The target is CheD, a probable chemoreceptor glutamine deamidase from Chitinimonas. Its binding site spans a set of beta strands and the neighbouring loops, with aromatic and aliphatic side chains set among charged ones.

Target sequence: MSFQIDIFLQPGEVYFGDRDTRIRTLLGSCIAITWWHPQRQIGAMCHYLLPQRPHGHPRGDGPLDGRYAEEAFQLTMRYIQAAGTLPADYQVKMFGGGQMLIAEGGKLPAVGERNIEFGKHWLAQHGFRLSREHLAGHGHRHIVFDVATGDVWVRFRPQQDELPPLPKS

The starting design, a 72-residue minibinder: MKLDYDFDDPEANEFLDKAPELEFATPAYNGRVYLNGDTATIRVEILGPPDPDLTLSLEEIKKHPDFEPIKN

Computed backbone of the complex, before any changes:
Amino acid sequence: MSFQIDIFLQPGEVYFGDRDTRIRTLLGSCIAITWWHPQRQIGAMCHYLLPQRPHGHPRGDGPLDGRYAEEAFQLTMRYIQAAGTLPADYQVKMFGGGQMLIAEGGKLPAVGERNIEFGKHWLAQHGFRLSREHLAGHGHRHIVFDVATGDVWVRFRPQQDELPPLPKS
Amino acid sequence: MKLDYDFDDPEANEFLDKAPELEFATPAYNGRVYLNGDTATIRVEILGPPDPDLTLSLEEIKKHPDFEPIKN
């Protein structure tokens, strides 16, 4: 009798599991990164919203907050180290960074692009090799990471509805 | 630019107090944050009723026409 763990990952959470685990999430401009160890069939997913904490709200001595990429990655590194593994052991994939809202005049910040750029830079600096991606575009994603195989199943739903224009400042 | 946040999920509201310049999505809604100085304003749009596909099994997902596998 096999035991299966099915995790729905909320924004800001990081989960590290084994071959009995599936981790799923829903992504707009947010990013999920999957780390998968092929030989041990262990892996993690994070779900971050922004690259770094807002200016004027530093963490100080508080706990790490996975809503920020920088801190989600530190949490993930703790799991990787606790497992006795190295960055080079993992196959890494990146998902999300879409644009859900239609911006009047095109003046809105491209949060998805910022999240993608930050994530890729950090991975490269820390010895991780990004092997696959499904990023950007206009819409949102539902992803499911199967830790047993390392596969990530992705459904992309293009933006189909008009949203109210945002007020001009 | 002035948007007041309209928020019906207490967990997401608490979360967004710390995220002044972002777009986000959760299982129940999308949002965009706009800043005017230190003030964050969120416009939340609910995509519809809870998505039944969020509970599909892996085997059902593998057979679903809209899911594609991203393999190693």
């Amino acid at each position: 009798m096999s035991f299966q763990i099915d995790i729905f990952l909320q924004p800001g959470e990081v989960y590290f599991g084994d071959r009995d685990t599936r981790i799923r999430t829903l992504l707009g401009s947010c990013i999920a990164i999957t780390w998968w160890h092929p030989q041990r069939q262990i892996g993690a997913m994070c779900h971050y919203l922004l690259p770094q904490r807002p200016h004027g709200h530093p963490r100080g001595d508080g706990p790490l907050d996975g809503r920020y990429a920088e801190e989600a990655f530190q949490l993930t590194m703790r799991y990787i180290q606790a497992a006795g593994t190295l960055p080079a052991d993992y196959q890494v994939k990146m998902f999300g960074g879409g644009q859900m809202l239609i911006a009047e005049g095109g003046k809105l910040p491209a949060v998805g692009e910022r999240n993608i750029e930050f994530g890729k830079h950090w991975l490269a600096q820390h010895g991780f090799r990004l092997s696959r991606e499904h990023l950007a575009g206009h819409g949102h994603r539902h992803i499911v990471f199967d830790v047993a195989t390392g596969d990530v199943w992705v459904r992309f739903r293009p933006q189909q509805d008009e949203l109210p224009p945002l007020p001009k400042s | 630019m002035k948007l007041d946040y309209d928020f019906d999920d207490p967990e997401a509201n608490e979360f967004l107090d710390k995220a002044p310049e972002l777009e986000f999505a959760t299982p129940a809604y999308n949002g965009r944050v706009y800043l005017n100085g230190d003030t964050a304003t969120i416009r939340v749009e609910i995509l519809g009723p809870p998505d039944p596909d969020l509970t599909l099994s892996l085997e059902e997902i593998k057979k679903h026409p809209d899911f594609e596998p991203i393999k190693n």

Every structure and outcome here comes from computational prediction, and no binding was measured. Each trial mutates the baseline, the best design so far, and is judged against it.

The first trial combines Met1His with Ile70Ala, and the pair is predicted to be harmful. Binder Met1 has no stable contact, whereas Ile70 rests against target Phe95, Arg132 and Val154 and hydrogen-bonds through its backbone to Lys93 and Val152. The mutant cannot be placed reliably on the target. Alanine probably leaves that patch underfilled, although the mutations' effects cannot be separated.

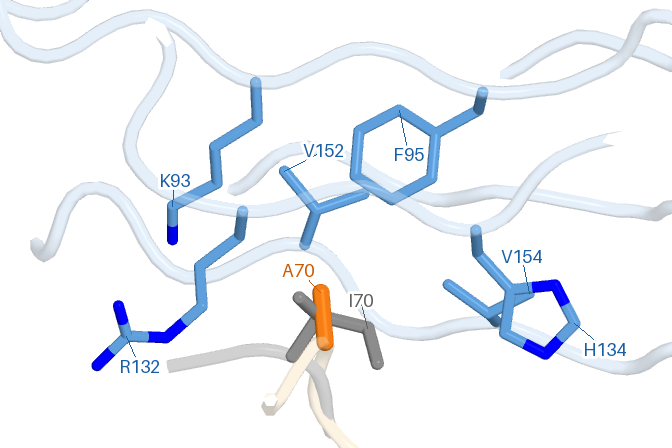
Ile70Ala near target Lys93, Phe95 and Val154, with the old side chain gray, the new one orange and target residues blue. Throughout, dashed lines are the polar contacts of just the one model drawn; the description keeps to bonds found in a majority of the models.

Tyr5Phe, in the second trial, is predicted to be harmless. The tyrosine, in a binder loop, has no lasting partner, while phenylalanine meets target Pro109 and Val111 in a shifted pose. These contacts bring no clear gain, so the baseline stays.

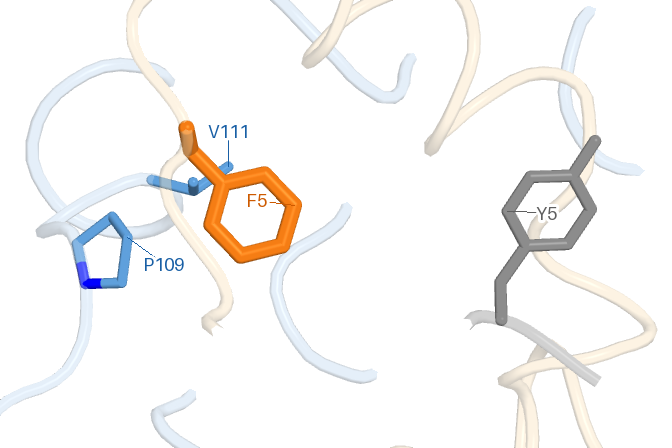
Tyr5Phe beside target Pro109 and Val111, with the old binder overlaid on the new pose.

With Asn72Met, the modelled interface deteriorates. The binder's terminal asparagine lies against target Trp36 and Gln91 and hydrogen-bonds to Gln91 and Lys93, while the mutant has no dependable pose. Methionine lacks the amide group, which suggests that polar bonding matters here.

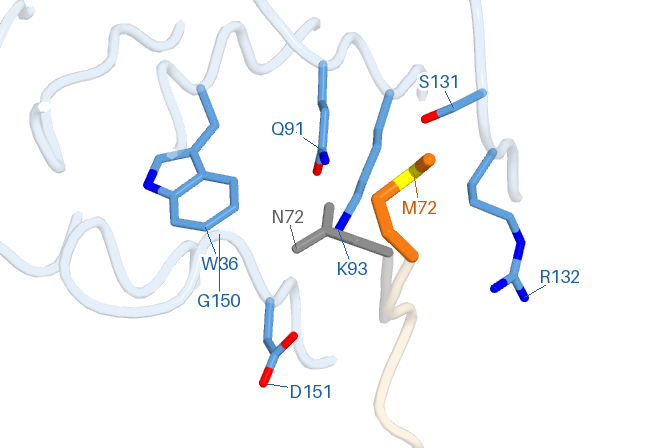
Asn72Met near target Trp36, Gln91 and Lys93.

The fourth trial, Phe67Val, is predicted to bind much more weakly. From its binder loop, phenylalanine contacts target His142, Trp153, Val154 and Arg155. With valine, the binder's placement becomes uncertain, plausibly because a short, branched side chain cannot cover the same surface.

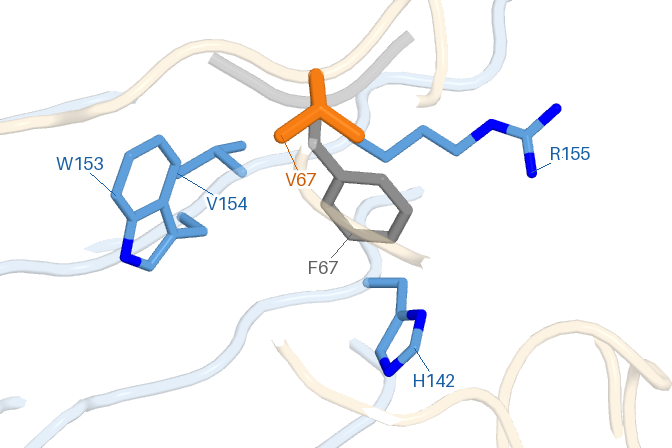
Phe67Val among target His142, Trp153, Val154 and Arg155.

Phe15Trp leaves the modelled interface about as good as before. The pose moves, but neither ring at this position in the binder's first helix engages the target consistently. The mutation is not kept.

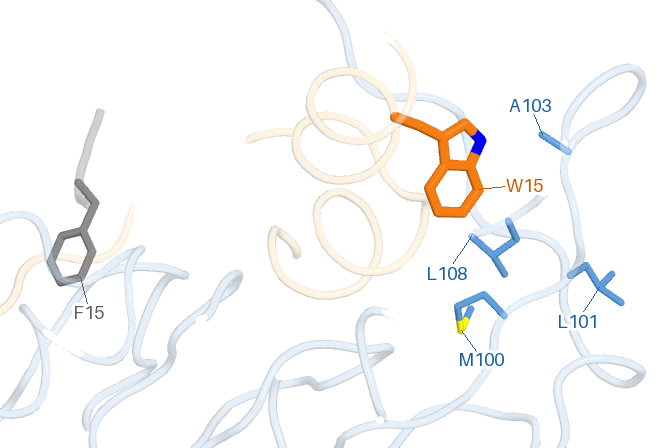
Phe15Trp near target Met100, Leu101 and Leu108, with the old binder overlaid on the new pose.

The sixth trial pairs Lys18Tyr with Arg32Tyr and is predicted to be harmless. Position 18, in the first helix, has no regular partner before or after. In the binder's first strand, Arg32 hydrogen-bonds to the backbone of target Leu101, and tyrosine gives this up as the pose shifts. That bond seems dispensable here, and the starting design remains the baseline.

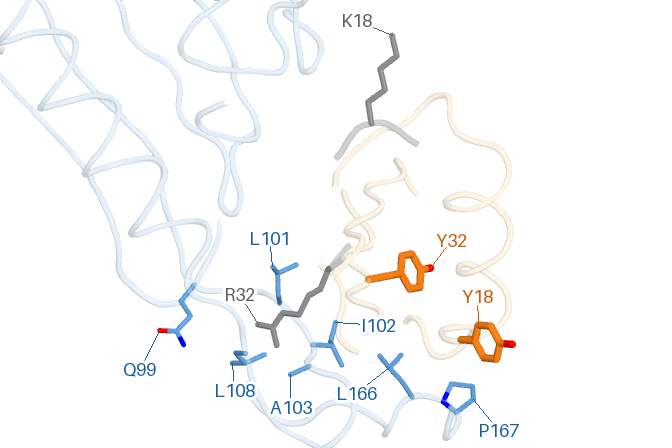
Arg32Tyr and Lys18Tyr with target residues including Gln99, Leu101 and Ile102.

Phe67Tyr, the seventh trial, is predicted to be helpful. Tyrosine preserves the ring's contacts with target His142, Trp153, Val154 and Arg155 and adds a hydrogen bond to His142. As the pose adjusts, binder Leu58 reaches target Trp153 and binder Asp66 forms a salt bridge with target Arg157, while binder Asp53 and Asn72 lose some contact. Taken with the valine result, this suggests that the site suits an aromatic ring, especially one with a hydroxyl for the histidine. This design becomes the baseline.

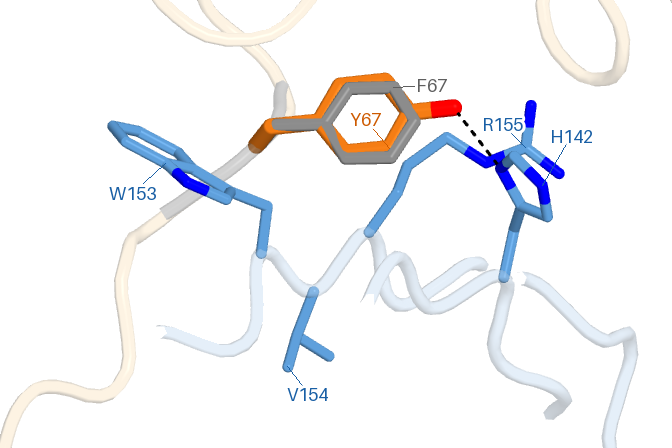
Phe67Tyr among target His142, Trp153, Val154 and Arg155.

With Phe15Leu, predicted binding is essentially unchanged. Phenylalanine now just grazes target Pro109. Leucine has no stable contact, though the altered pose brings binder Tyr34 against target Leu101. As with tryptophan, the position appears tolerant, and the baseline keeps Phe15.

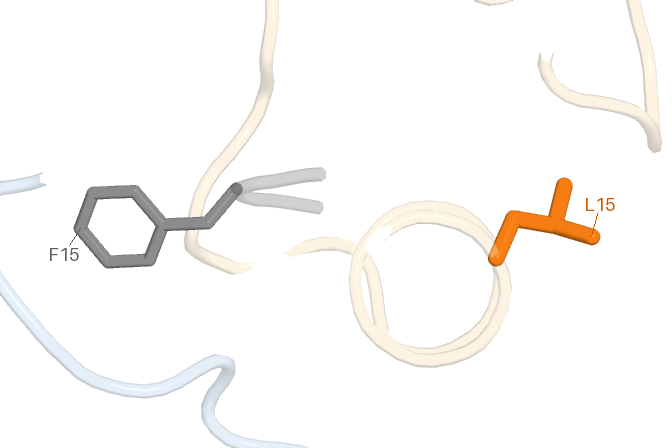
Phe15Leu, with the old binder overlaid on the new pose and no target residue near enough to draw.

The ninth trial, Pro27Leu, is predicted to bind much more tightly. In the baseline, this proline in the first helix has no persistent contact, whereas leucine settles against target Leu26, Leu27 and His140. The binder repositions, bringing its Asn13, Ala19 and Pro20 onto target Pro54, Leu101 and Leu49, respectively, while its Tyr5 draws back from target Leu50. Leucine probably helps by covering a largely hydrophobic patch, and it may also steady the helix by restoring the backbone amide hydrogen that proline lacks. Pro27Leu joins Phe67Tyr in the baseline.

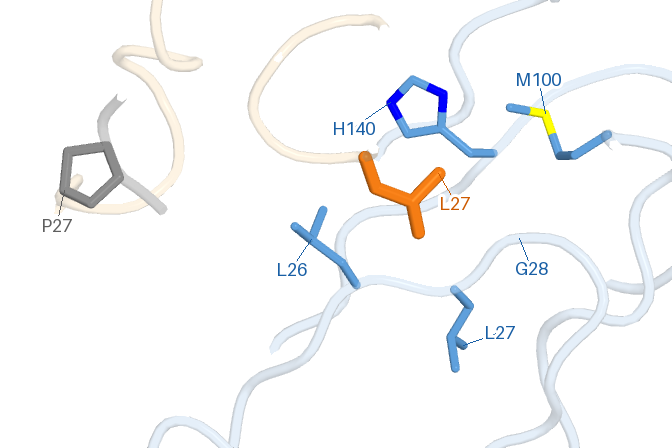
Pro27Leu beside target Leu26, Leu27 and His140, with the old binder overlaid on the new pose.

Leu35Val is predicted to be harmless. Leu35, in the binder's first strand, touches target Leu101 and Pro109 and pairs with the backbone of Ile102, Glu104 and Gly105. Valine loses Pro109 and Gly105, but binder Tyr5 and Asp17 pick up target Arg114 and Leu50, respectively, perhaps in compensation. The baseline is unchanged.

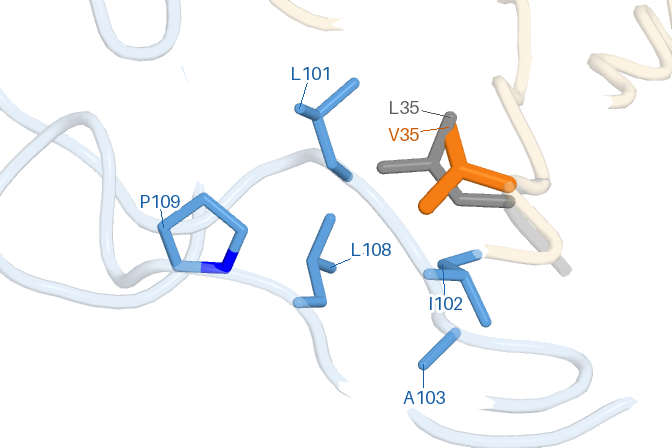
Leu35Val near target Leu101, Ile102 and Pro109.

The eleventh trial combines Leu35Ile and Glu68Thr, and the modelled interface holds level. Isoleucine retains the same contacts as valine. In the binder's third strand, threonine maintains glutamate's backbone hydrogen bond to target Val154. Both replacements are beta-branched and suit strands, which may explain the tolerance. Neither is carried forward.

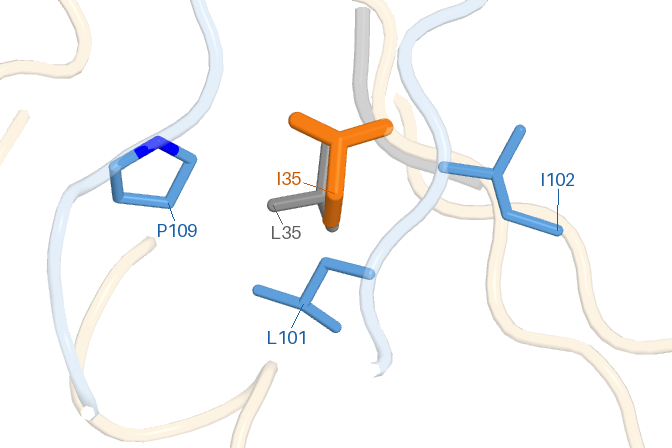
Leu35Ile near target Leu101, Ile102 and Pro109.

Glu68Gln, the twelfth trial, is predicted to be very harmful. The backbone bond to target Val154 survives, yet the pose changes, and binder Asn13, Ala19 and Pro20 lose the contacts gained with Pro27Leu. The local contacts do not explain this. Nor does loss of charge alone, since neutral threonine was tolerated alongside Leu35Ile.

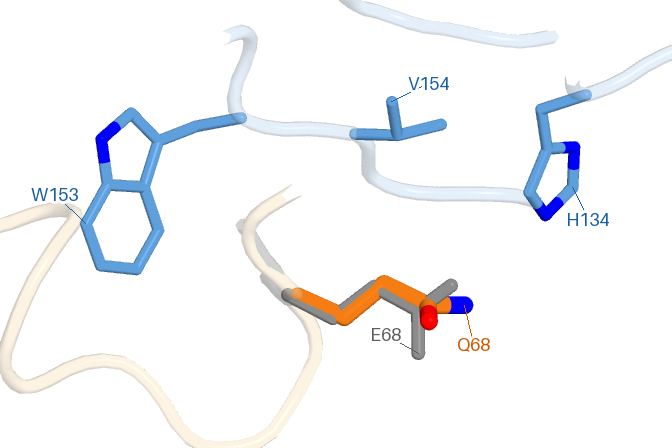
Glu68Gln near target His134, Trp153 and Val154.

When Tyr5Phe is combined with Arg43His, the modelled interface deteriorates sharply. Position 5 only brushes the target, at Leu50 before and at Val111 and Arg114 after. Arg43, in the binder's second strand, forms a salt bridge with target Glu104 that the shorter, mostly neutral histidine does not replace. Binder Ala19 and Pro20 also lose contacts as the pose moves. The missing bridge is a plausible cause, but Tyr5Phe was tested alone only on an earlier baseline, so the blame remains uncertain.

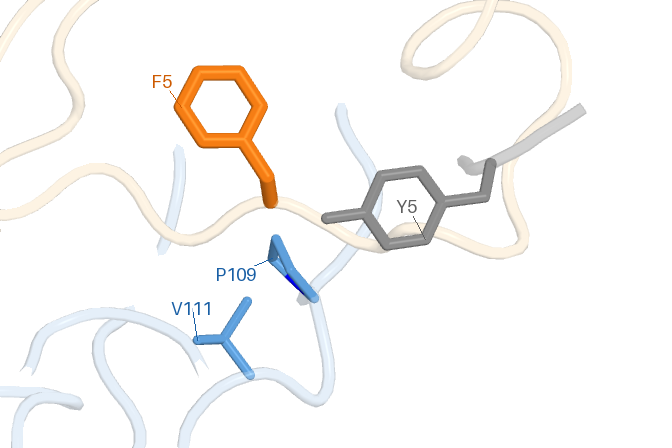
Tyr5Phe near target Pro109 and Val111, with the old binder overlaid on the new pose.

The Leu54Glu variant is predicted to bind far more weakly. Leu54, in a binder loop, nestles against target Leu26 and His142, and its backbone hydrogen-bonds to Arg24. Glutamate keeps only Leu26. In the shifted pose, binder Asp51 and Asp66 gain salt bridges with target Arg157 and Arg155, respectively, but the first helix loses contacts. A charged group is probably costly where leucine covered nonpolar surface, even with arginines nearby.

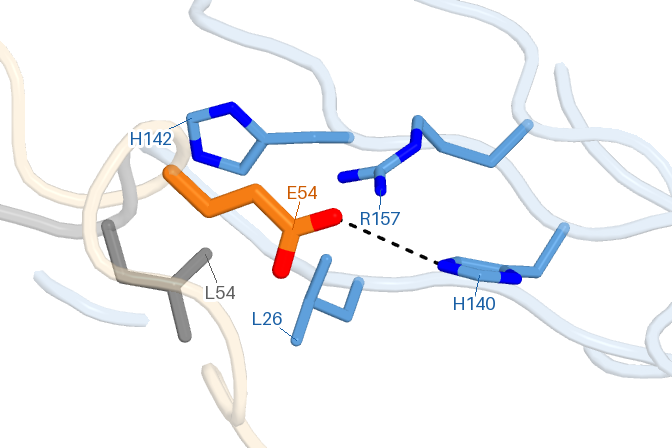
Leu54Glu near target Leu26, His140, His142 and Arg157.

The fifteenth trial pairs Pro20Leu with Glu68Gln, and the modelled interface improves. In the first helix, leucine keeps proline's contacts with target Leu49 and Leu50 and extends to Cys30 and Val111. Gln68 retains the backbone bond to target Val154. Elsewhere, binder Phe7 gains target Val111 and Arg114, and binder Pro10 gains target Pro54, while binder Ala19, Glu23 and Asn36 give up some packing. Because Glu68Gln alone was very harmful on this same baseline, the gain points to Pro20Leu, probably through fuller hydrophobic packing. Both mutations are kept.

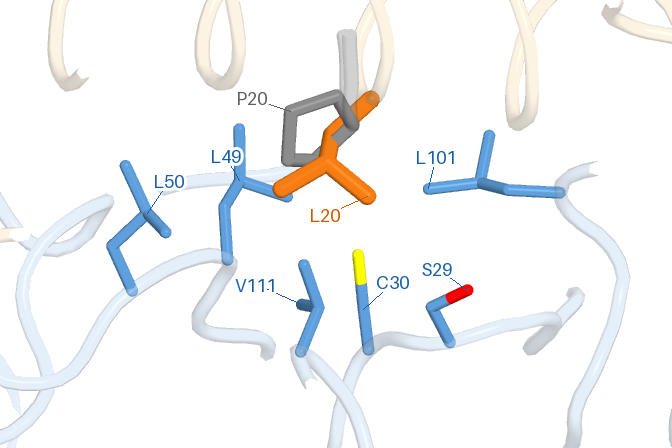
Pro20Leu among target Cys30, Leu49, Leu50 and Val111.

The best design overall carries Pro20Leu, Pro27Leu, Phe67Tyr and Glu68Gln. It is predicted to bind much more tightly than the start, and its interface is modelled with confidence.

Final sequence: MKLDYDFDDPEANEFLDKALELEFATLAYNGRVYLNGDTATIRVEILGPPDPDLTLSLEEIKKHPDYQPIKN

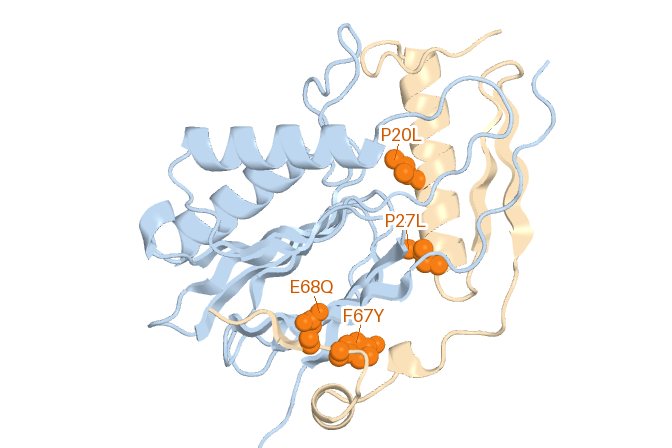
The final complex, with the target pale blue, the binder pale orange and the mutated side chains as orange spheres.

For this target, the predictions favor a binder with hydrophobic side chains on its first helix: leucine at 20 for target Cys30, Leu49, Leu50 and Val111, and leucine at 27 for target Leu26, Leu27 and His140. Around target His142, they favor leucine at binder position 54 and an aromatic ring at 67, with tyrosine the best tried. They also favor polar asparagine at 72 and, on the weaker evidence of paired mutations, bulky isoleucine at 70 and positively charged arginine at 43. Backbone pairing with target Ile102, Glu104, Val152 and Val154 supports the modelled interface, while binder positions 15 and 35 tolerate the hydrophobic alternatives tried. The changes they disfavor are a small side chain at 67, a negative charge at 54, methionine at 72, and glutamine at 68 without leucine at 20.